# Designing a minibinder for a Paenibacillus amidase

The target is N-acetylmuramoyl-L-alanine amidase from an unclassified Paenibacillus, possibly a single domain of it.

Target sequence: MFISFHGNSLDVTYPNRDKVNGSETYYSRSESLPLAQILHKHLVAGTGFKDNGVRSKSLHVTRETSMPAVLLEVGYLTNPGNETAMFTETLQNNLAREIVAGIYEYLGL

Starting binder sequence: MKREPLIIIVFKFYAENEDQRERVASFIEELYEDLEEYLEEKGFEVEEVPFSPLYIEFDVYRR

Modelled complex:
């Protein structure tokens, strides 16, 4: 499986850019949907952020890989609440633990 | 003698300024260290493939 972690960001010209928040997960190919659903559940559990759902989008990283592939948007770095929380050891430890649990759930371990 | 990774984990972040860049790099490092610890406890082997401070790949193998 292929897992990419990103911090979401909005352009400085976006209205209310600092108020957009939450965790979201992207996939491109249908074979990646089961992985995306499992890891998204754990992403939201790990961050405690708003659940922005699993989304289908043709992105380079999720399209170009030969294995099931997902993009995890942890939170919005342009949102002060998300940014401050992401930089805590508590969130980072919780997120790591949840992602490993999601990997095990997907692999049937 | 190159093994095929079971799992590829990539961190690729952008930062708006120097202060955020330093904090994002720290976030990546802390999250990576925790992920590596938990994966290794479960019998995985983790190999780092760094490209830049904000762009790092981890190849994960099962022993």
């Amino acid at each position: 499986m292929f897992i990419s972690f990103h911090g979401n960001s909005l352009d400085v010209t976006y209205p209310n850019r600092d108020k957009v928040n939450g965790s979201e997960t992207y996939y491109s190919r249908s074979e990646s949907l089961p992985l995306a659903q499992i890891l998204h559940k754990h992403l939201v559990a790990g961050t405690g952020f708003k659940d922005n759902g699993v989304r289908s989008k043709s992105l380079h990283v999720t399209r170009e890989t030969s294995m099931p592939a997902v993009l995890l948007e942890v939170g919005y770095l342009t949102n002060p609440g998300n940014e401050t929380a992401m930089f805590t050891e508590t969130l980072q430890n919780n997120l790591a633990r949840e992602i490993v649990a999601g990997i095990y759930e997907y692999l049937g371990l | 003698m190159k093994r095929e990774p079971l799992i590829i984990i990539v961190f690729k972040f952008y930062a708006e300024n120097e202060d955020q860049r330093e904090r994002v790099a720290s976030f990546i490092e802390e999250l990576y260290e925790d992920l590596e610890e938990y994966l290794e406890e479960k019998g995985f082997e983790v190999e780092e493939v760094p490209f830049s401070p904000l762009y790092i790949e981890f190849d994960v193998y099962r022993r």

All structures and outcomes here are model predictions, not laboratory measurements.

## Round 1: I8L/L35M

Problem: Ile8, in the binder's first strand, forms backbone hydrogen bonds with target Met1 and Ile3 and rests against Phe2 and Met67. Binder Leu35, in the helix, meets target Ala96 and Ile99. What does I8L/L35M do?

Solution: The pair ranks about level with the starting design, which remains the baseline. Leu8 keeps the backbone bonds but loses target Met67, while the longer Met35 adds target Phe5 and Val100. These hydrophobic swaps may each be harmless, or they may cancel out.

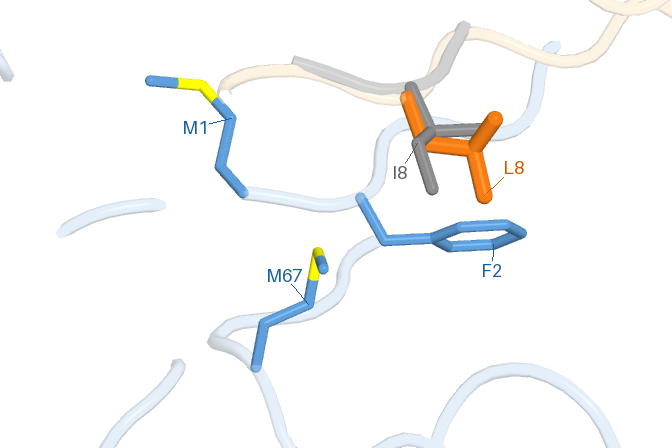
I8L near target Met1, Phe2 and Met67, with the old side chain gray, the new one orange and target residues blue. Throughout, dashed lines are the polar contacts of just the one model drawn; only those that persist from model to model count as bonds in the text.

## Round 2: R62K

Problem: Binder Arg62, in the third strand, only grazes target Leu109. Does R62K matter?

Solution: Predicted binding is essentially unchanged, and the baseline stays. Lys62 makes no lasting contact with the target. The change keeps the positive charge, and there is probably little to lose at this edge.

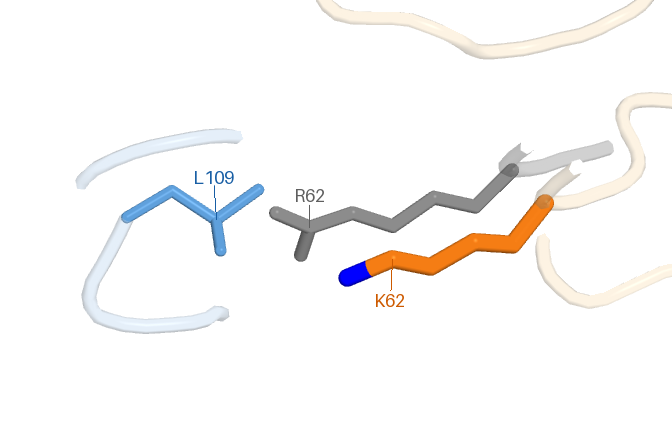
R62K beside target Leu109.

## Round 3: F11L/R63K

Problem: Binder Phe11, in the first strand, lies against target Phe5, while the terminal Arg63 has no stable partner on the target. How does F11L/R63K fare?

Solution: It ranks much the same and is not kept. Leu11 still meets target Phe5, and Lys63 stays free. An aliphatic side chain appears able to stand in for the ring here.

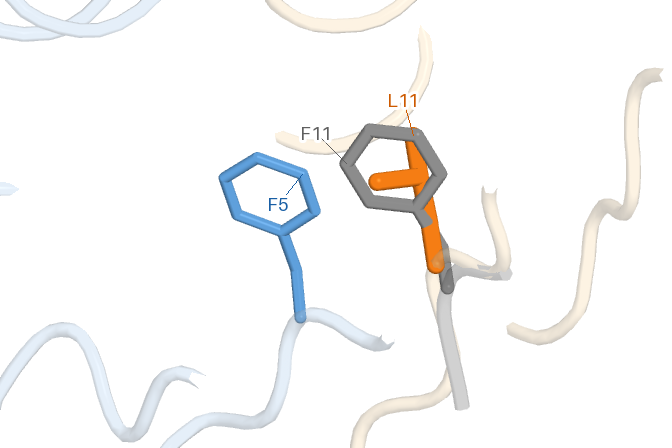
F11L beside target Phe5.

## Round 4: I7A/R23I

Problem: Binder Ile7, in the first strand, touches target Met1, and the helix residue Arg23 leans on target Phe87. What follows from I7A/R23I?

Solution: This is a poorer predicted binder, so it is dropped. Ala7 still reaches target Met1. Ile23 meets target Glu83 and Phe87, but binder Val24 loses Phe87. Alanine favors strands less than isoleucine does, and a branched residue at 23 may crowd its neighbor, so either change could be responsible.

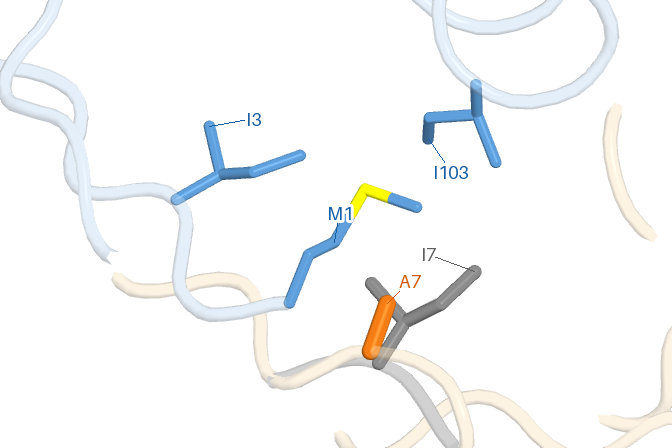
I7A with target Met1, Ile3 and Ile103.

## Round 5: R23H

Problem: What if binder Arg23, lying against target Phe87, is changed alone, by R23H?

Solution: The ranking hardly moves, and the baseline holds. His23 rests on the same target ring. Histidine is shorter and mostly neutral, which suggests that arginine's reach and charge are dispensable.

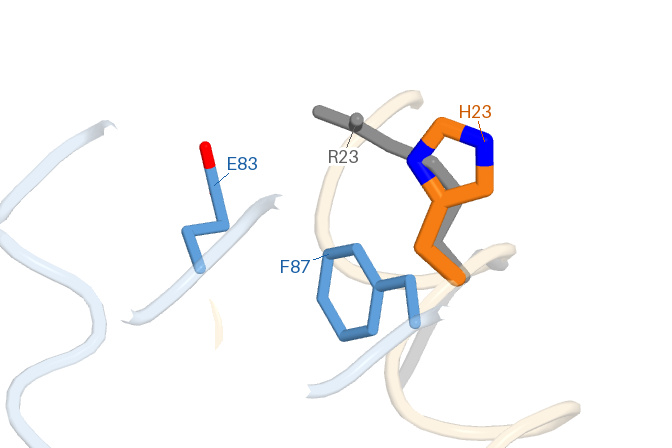
R23H with target Glu83 and Phe87.

## Round 6: F27Q

Problem: From the helix, binder Phe27 nestles among target Val74, Met86, Phe87 and Gln92. What is the effect of F27Q?

Solution: The change is predicted to impair binding and is discarded. Gln27 hydrogen-bonds to the backbone of target Met86 and stays near Phe87 and Gln92, but loses Val74. The new bond probably cannot repay the loss of a nonpolar ring in a largely hydrophobic pocket.

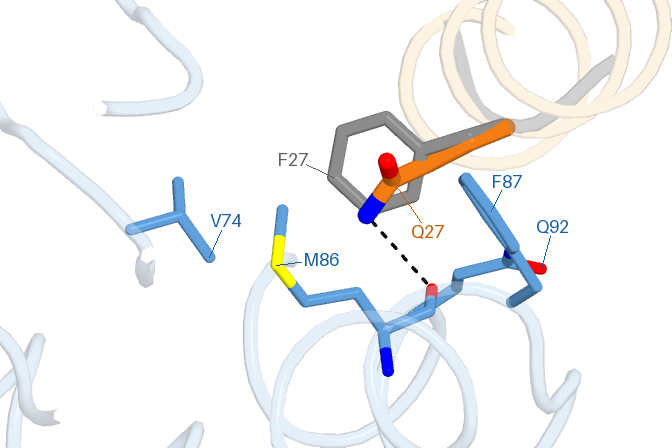
F27Q among target Val74, Met86, Phe87 and Gln92.

## Round 7: I7W/D34V

Problem: Binder Ile7 contacts target Met1, and binder Asp34, in the helix, sits against target Ala96. How does I7W/D34V compare with the baseline?

Solution: It ranks lower and is set aside. Trp7 extends to target Leu107 as well as Met1, and Val34 keeps Ala96, but binder Ile8 loses target Met67. The bulky indole may displace the strand, or valine may suit the helix poorly. The two effects cannot be separated.

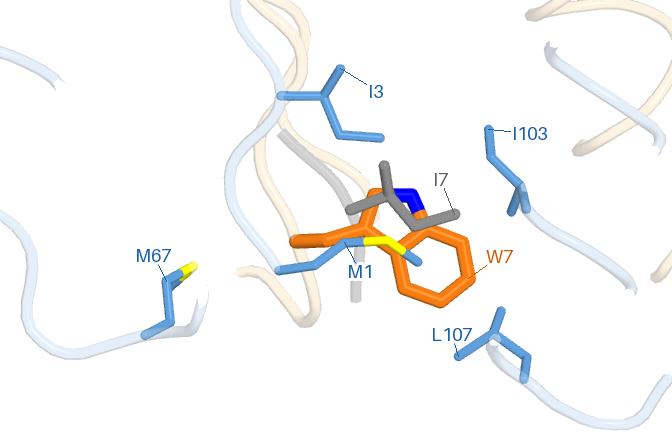
I7W with target Met1, Ile3, Met67, Ile103 and Leu107.

## Round 8: R23G

Problem: Binder Arg23 lays its long side chain on target Phe87. What happens when R23G removes that side chain?

Solution: The result is a better predicted binder and becomes the baseline. Gly23 only brushes target Phe87. Binder Val24 gains target Leu77, while binder Phe27 loses Phe87. Glycine usually destabilizes a helix, but the space it frees may let this one settle differently against the target, which the bulkier histidine and isoleucine would not allow.

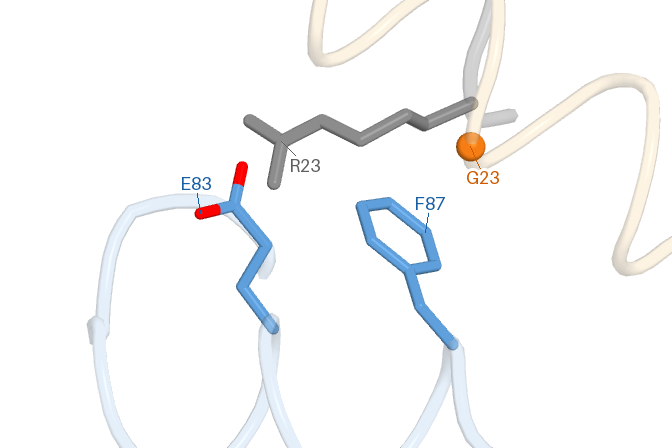
R23G with target Glu83 and Phe87.

## Round 9: I7F/Q20H

Problem: Binder Ile7 touches target Met1. Early in the helix, binder Gln20 hydrogen-bonds to target Glu83 and to the backbone of Leu77. Where does I7F/Q20H rank?

Solution: It ranks far lower, and the baseline keeps only R23G. Phe7 adds target Ile103. His20 retains the bond to target Glu83 but merely rests against Leu77. Binder Leu6 also loses its backbone bond to target Met1, and binder Ile8 and Phe27 lose Met67 and Val74, respectively. Strand and helix may both be loosened, though neither change can be blamed alone.

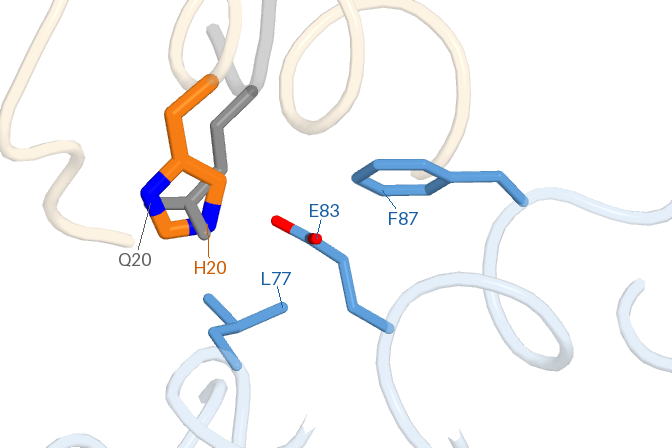
Q20H with target Leu77, Glu83 and Phe87.

## Round 10: V24L/Y32A

Problem: In the binder's helix, Val24 meets target Leu77 and Phe87, while Tyr32 has no consistent target contact. What does V24L/Y32A bring?

Solution: The pair is predicted to improve binding and joins R23G in the baseline. Leu24 keeps both target partners, and Ala32 stays off the interface. Binder Phe27 regains target Phe87 but loses Leu95, binder Asp34 trades Ala96 for a hydrogen bond to Asn93, and binder Leu35 reaches Phe5. Leucine may fill its patch better, and both new residues favor helices, so the credit belongs to the pair.

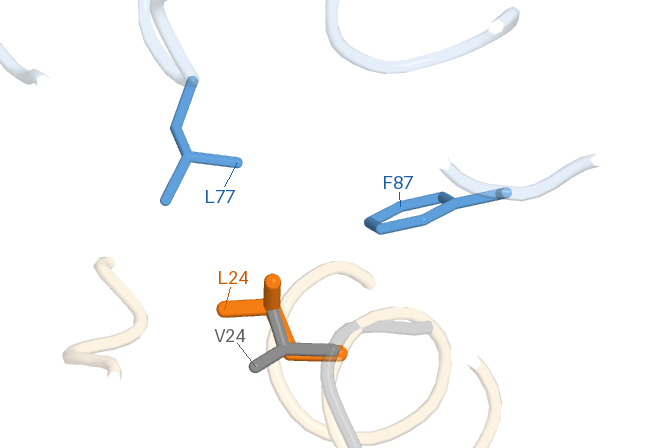
V24L with target Leu77 and Phe87.

## Round 11: K12D

Problem: Binder Lys12, at the end of the first strand, pairs backbone to backbone with target Phe5. Does reversing its charge with K12D make a difference?

Solution: The design ranks about the same and is not adopted. Asp12 makes the same bond. Since the contact uses main-chain atoms, the side chain's charge probably matters little.

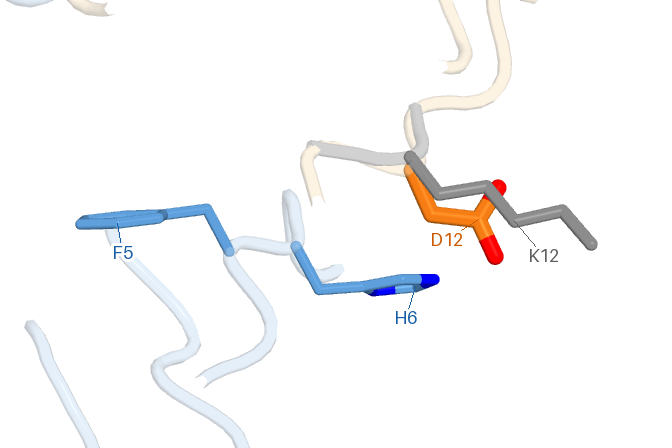
K12D with target Phe5 and His6.

## Round 12: Y14K

Problem: Binder Tyr14, in the loop after the first strand, has only fleeting contact with target Leu77. What comes of Y14K?

Solution: Predicted binding holds steady, leaving the baseline in place. Lys14 is just as marginal to target Leu77, so this position seems to contribute little to the interface.

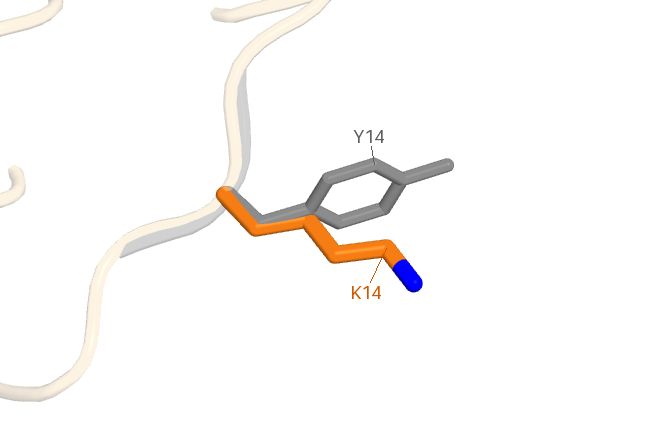
Y14K, with no target residue close enough to be drawn.

## Round 13: E30P

Problem: Binder Glu30, in mid-helix, touches target Gln92 and sits near the like-charged Glu89. How does E30P play out?

Solution: The variant ranks lower and is dropped. Pro30 keeps target Gln92 and removes the charge pairing. However, proline cannot donate a backbone hydrogen bond, and it likely strains the helix that carries much of the interface.

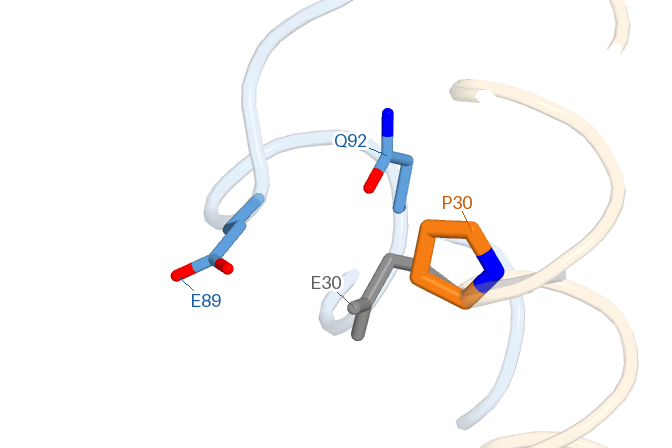
E30P with target Glu89 and Gln92.

## Round 14: L39W

Problem: Late in the helix, binder Leu39 rests on target Val100. What does the larger side chain of L39W do?

Solution: It makes a poorer predicted binder and is not retained. Trp39 loses target Val100 and only skims Ile103 and Tyr104. Binder Phe27, Asp34 and Leu35 also lose target Phe87, Asn93 and Phe5, respectively, although a few other contacts form. The indole probably does not fit leucine's place and shifts the helix.

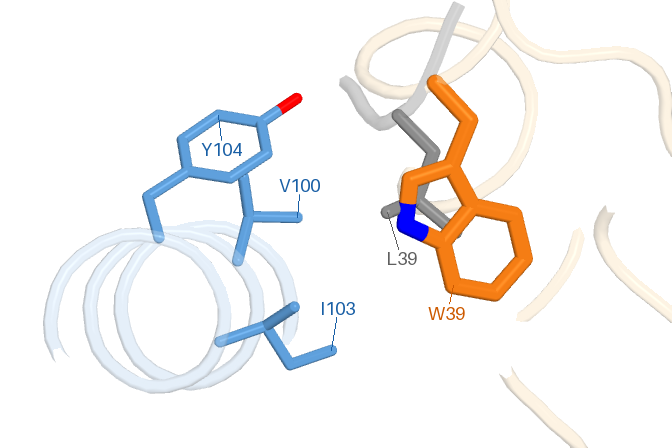
L39W with target Val100, Ile103 and Tyr104.

## Round 15: E30L

Problem: Binder Glu30 lies against target Gln92, with the negative Glu89 close by. What is the effect of E30L?

Solution: The ranking is about even, so Glu30 stays. Leu30 touches both target residues without repulsion, but binder Asp34 and Tyr38 lose their hydrogen bonds to target Asn93. Either the repulsion is mild or these losses offset the relief. Leucine's neutral result also supports a backbone explanation for proline's decline.

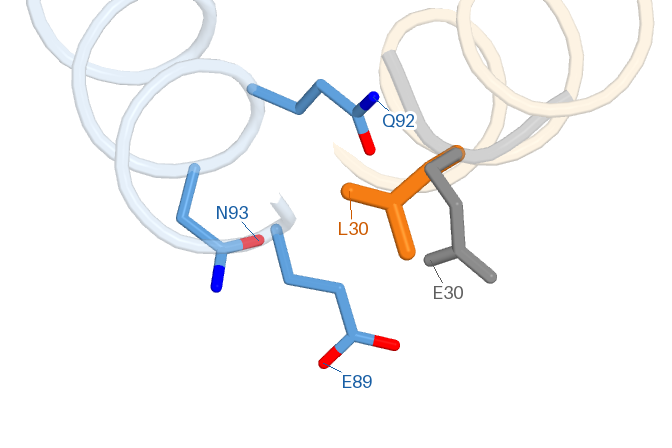
E30L with target Glu89, Gln92 and Asn93.

## Round 16: F13L

Problem: Just past the first strand, binder Phe13 covers target Phe5, His6 and Gly7. How does F13L compare?

Solution: Predicted binding is impaired, and the baseline stands. Leu13 reaches only target His6, while binder Val10 loses target Ser4 and binder Phe27 loses Phe87. The broad ring seems to span a surface that leucine cannot, unlike the simpler contact at binder position 11.

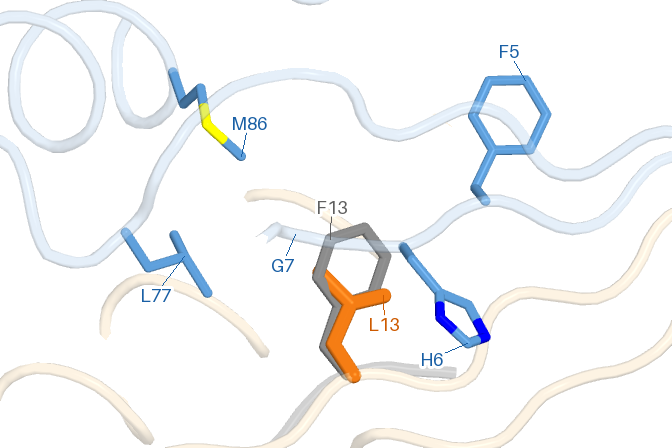
F13L with target Phe5, His6, Gly7, Leu77 and Met86.

## Round 17: E30F/L31Q

Problem: Binder Glu30 sits by target Glu89 and Gln92, and its helix neighbor Leu31 tucks against target Phe5, Leu95 and Ala96. What results from E30F/L31Q?

Solution: The pair ranks below the baseline and is discarded. Phe30 meets target Gln92 and Asn93. Gln31 hydrogen-bonds to the backbone of target Gln92 and Ala96 but gives up Phe5 and Leu95. Position 30 tolerates leucine, so a polar group in the hydrophobic site at 31 is the likelier cause, though it is not tested alone.

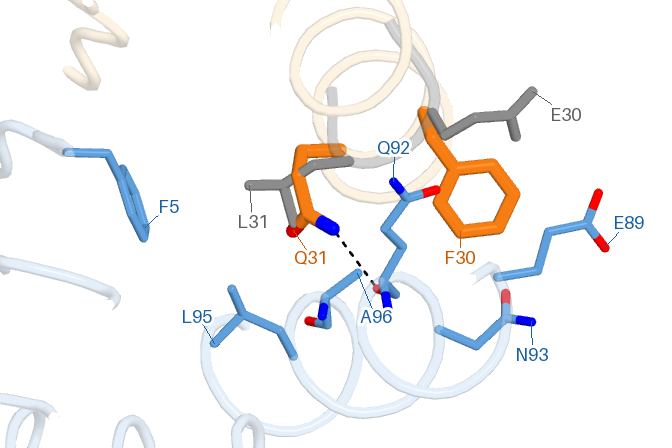
E30F/L31Q with target Phe5, Glu89, Gln92, Asn93, Leu95 and Ala96.

## Round 18: L24F/Y38F

Problem: Binder Leu24 contacts target Leu77 and Phe87. Farther along the helix, binder Tyr38 lies across target Ala96, Arg97 and Val100 and hydrogen-bonds to Asn93. How does L24F/Y38F fare?

Solution: This is a poorer predicted binder, and neither change is kept. Both phenylalanines hold the existing nonpolar contacts, but Phe38 has no hydroxyl for target Asn93, and binder Phe27 loses target Phe87. The missing bond, crowding by Phe24, or both could explain the decline.

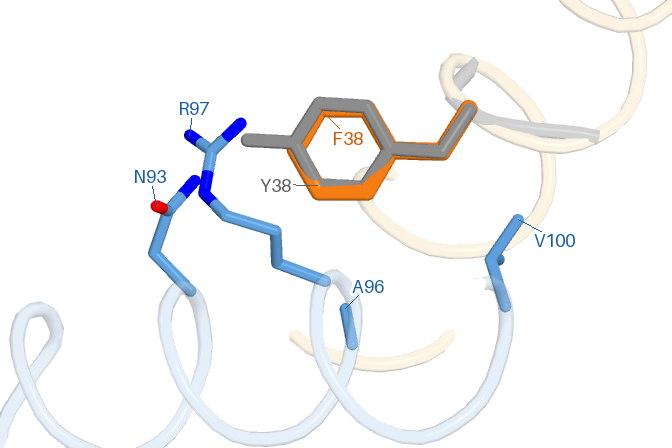
Y38F with target Asn93, Ala96, Arg97 and Val100.

## Round 19: F27Y

Problem: Binder Phe27 occupies the pocket formed by target Val74, Met86, Phe87 and Gln92. What does the added hydroxyl of F27Y do?

Solution: It is predicted to impair binding, so Phe27 remains. Like glutamine, Tyr27 keeps target Met86, Phe87 and Gln92 but loses Val74. Together, these variants suggest that the pocket disfavors a polar tip, even on an aromatic ring.

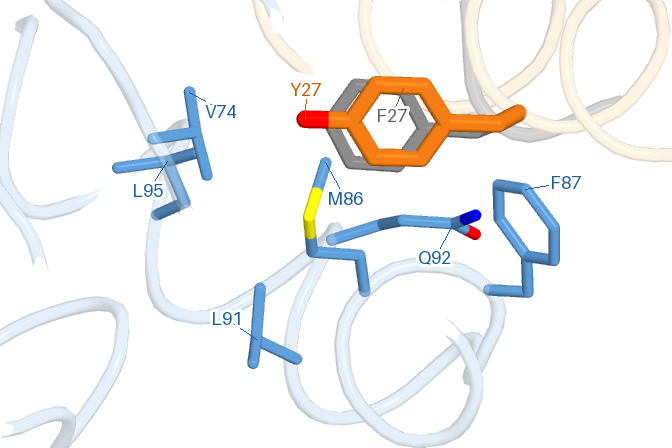
F27Y among target Val74, Met86, Phe87, Leu91, Gln92 and Leu95.

## The final design

The best design is the baseline from round 10, carrying R23G/V24L/Y32A. It ranks higher than the start, and its interface is predicted with confidence.

Final binder sequence: MKREPLIIIVFKFYAENEDQREGLASFIEELAEDLEEYLEEKGFEVEEVPFSPLYIEFDVYRR

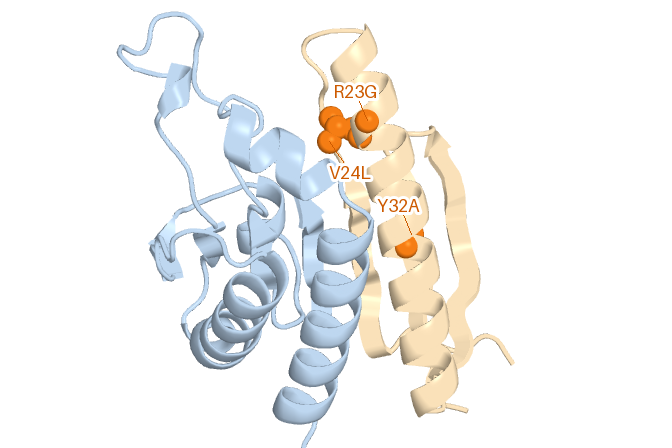
The final complex, with the target pale blue, the binder pale orange and side chains that differ from the start as orange spheres.

## What the target wants

The predictions favor a binder that pairs a strand with the target's first strand and lays a helix over the hydrophobic surface beside it. Binder residues 6, 8, 10 and 12 make backbone bonds to target Met1, Ile3 and Phe5, and Phe13 adds a ring that leucine does not replace. Isoleucine is the safest choice at 7, although every alternative comes with a second change.

Along the binder's helix, the favored pattern is glycine at 23, leucine at 24 together with alanine at 32, phenylalanine at 27, and medium-sized hydrophobic side chains at 31, 35 and 39. Polar contacts flank this core: binder Glu16 forms a salt bridge with target Arg17, binder Gln20 bonds to Leu77 and Glu83, and binder Asp34 and Tyr38 bond to Asn93. Their individual worth is untested. Binder positions 11, 12, 14, 62 and 63 appear more forgiving.

The predictions argue against polar groups at binder position 27 and probably 31, proline in mid-helix, and tryptophan at 39. A new hydrogen bond or a larger side chain is not enough in itself, as the favored residues are those that seem to fit while leaving the strand and helix well seated.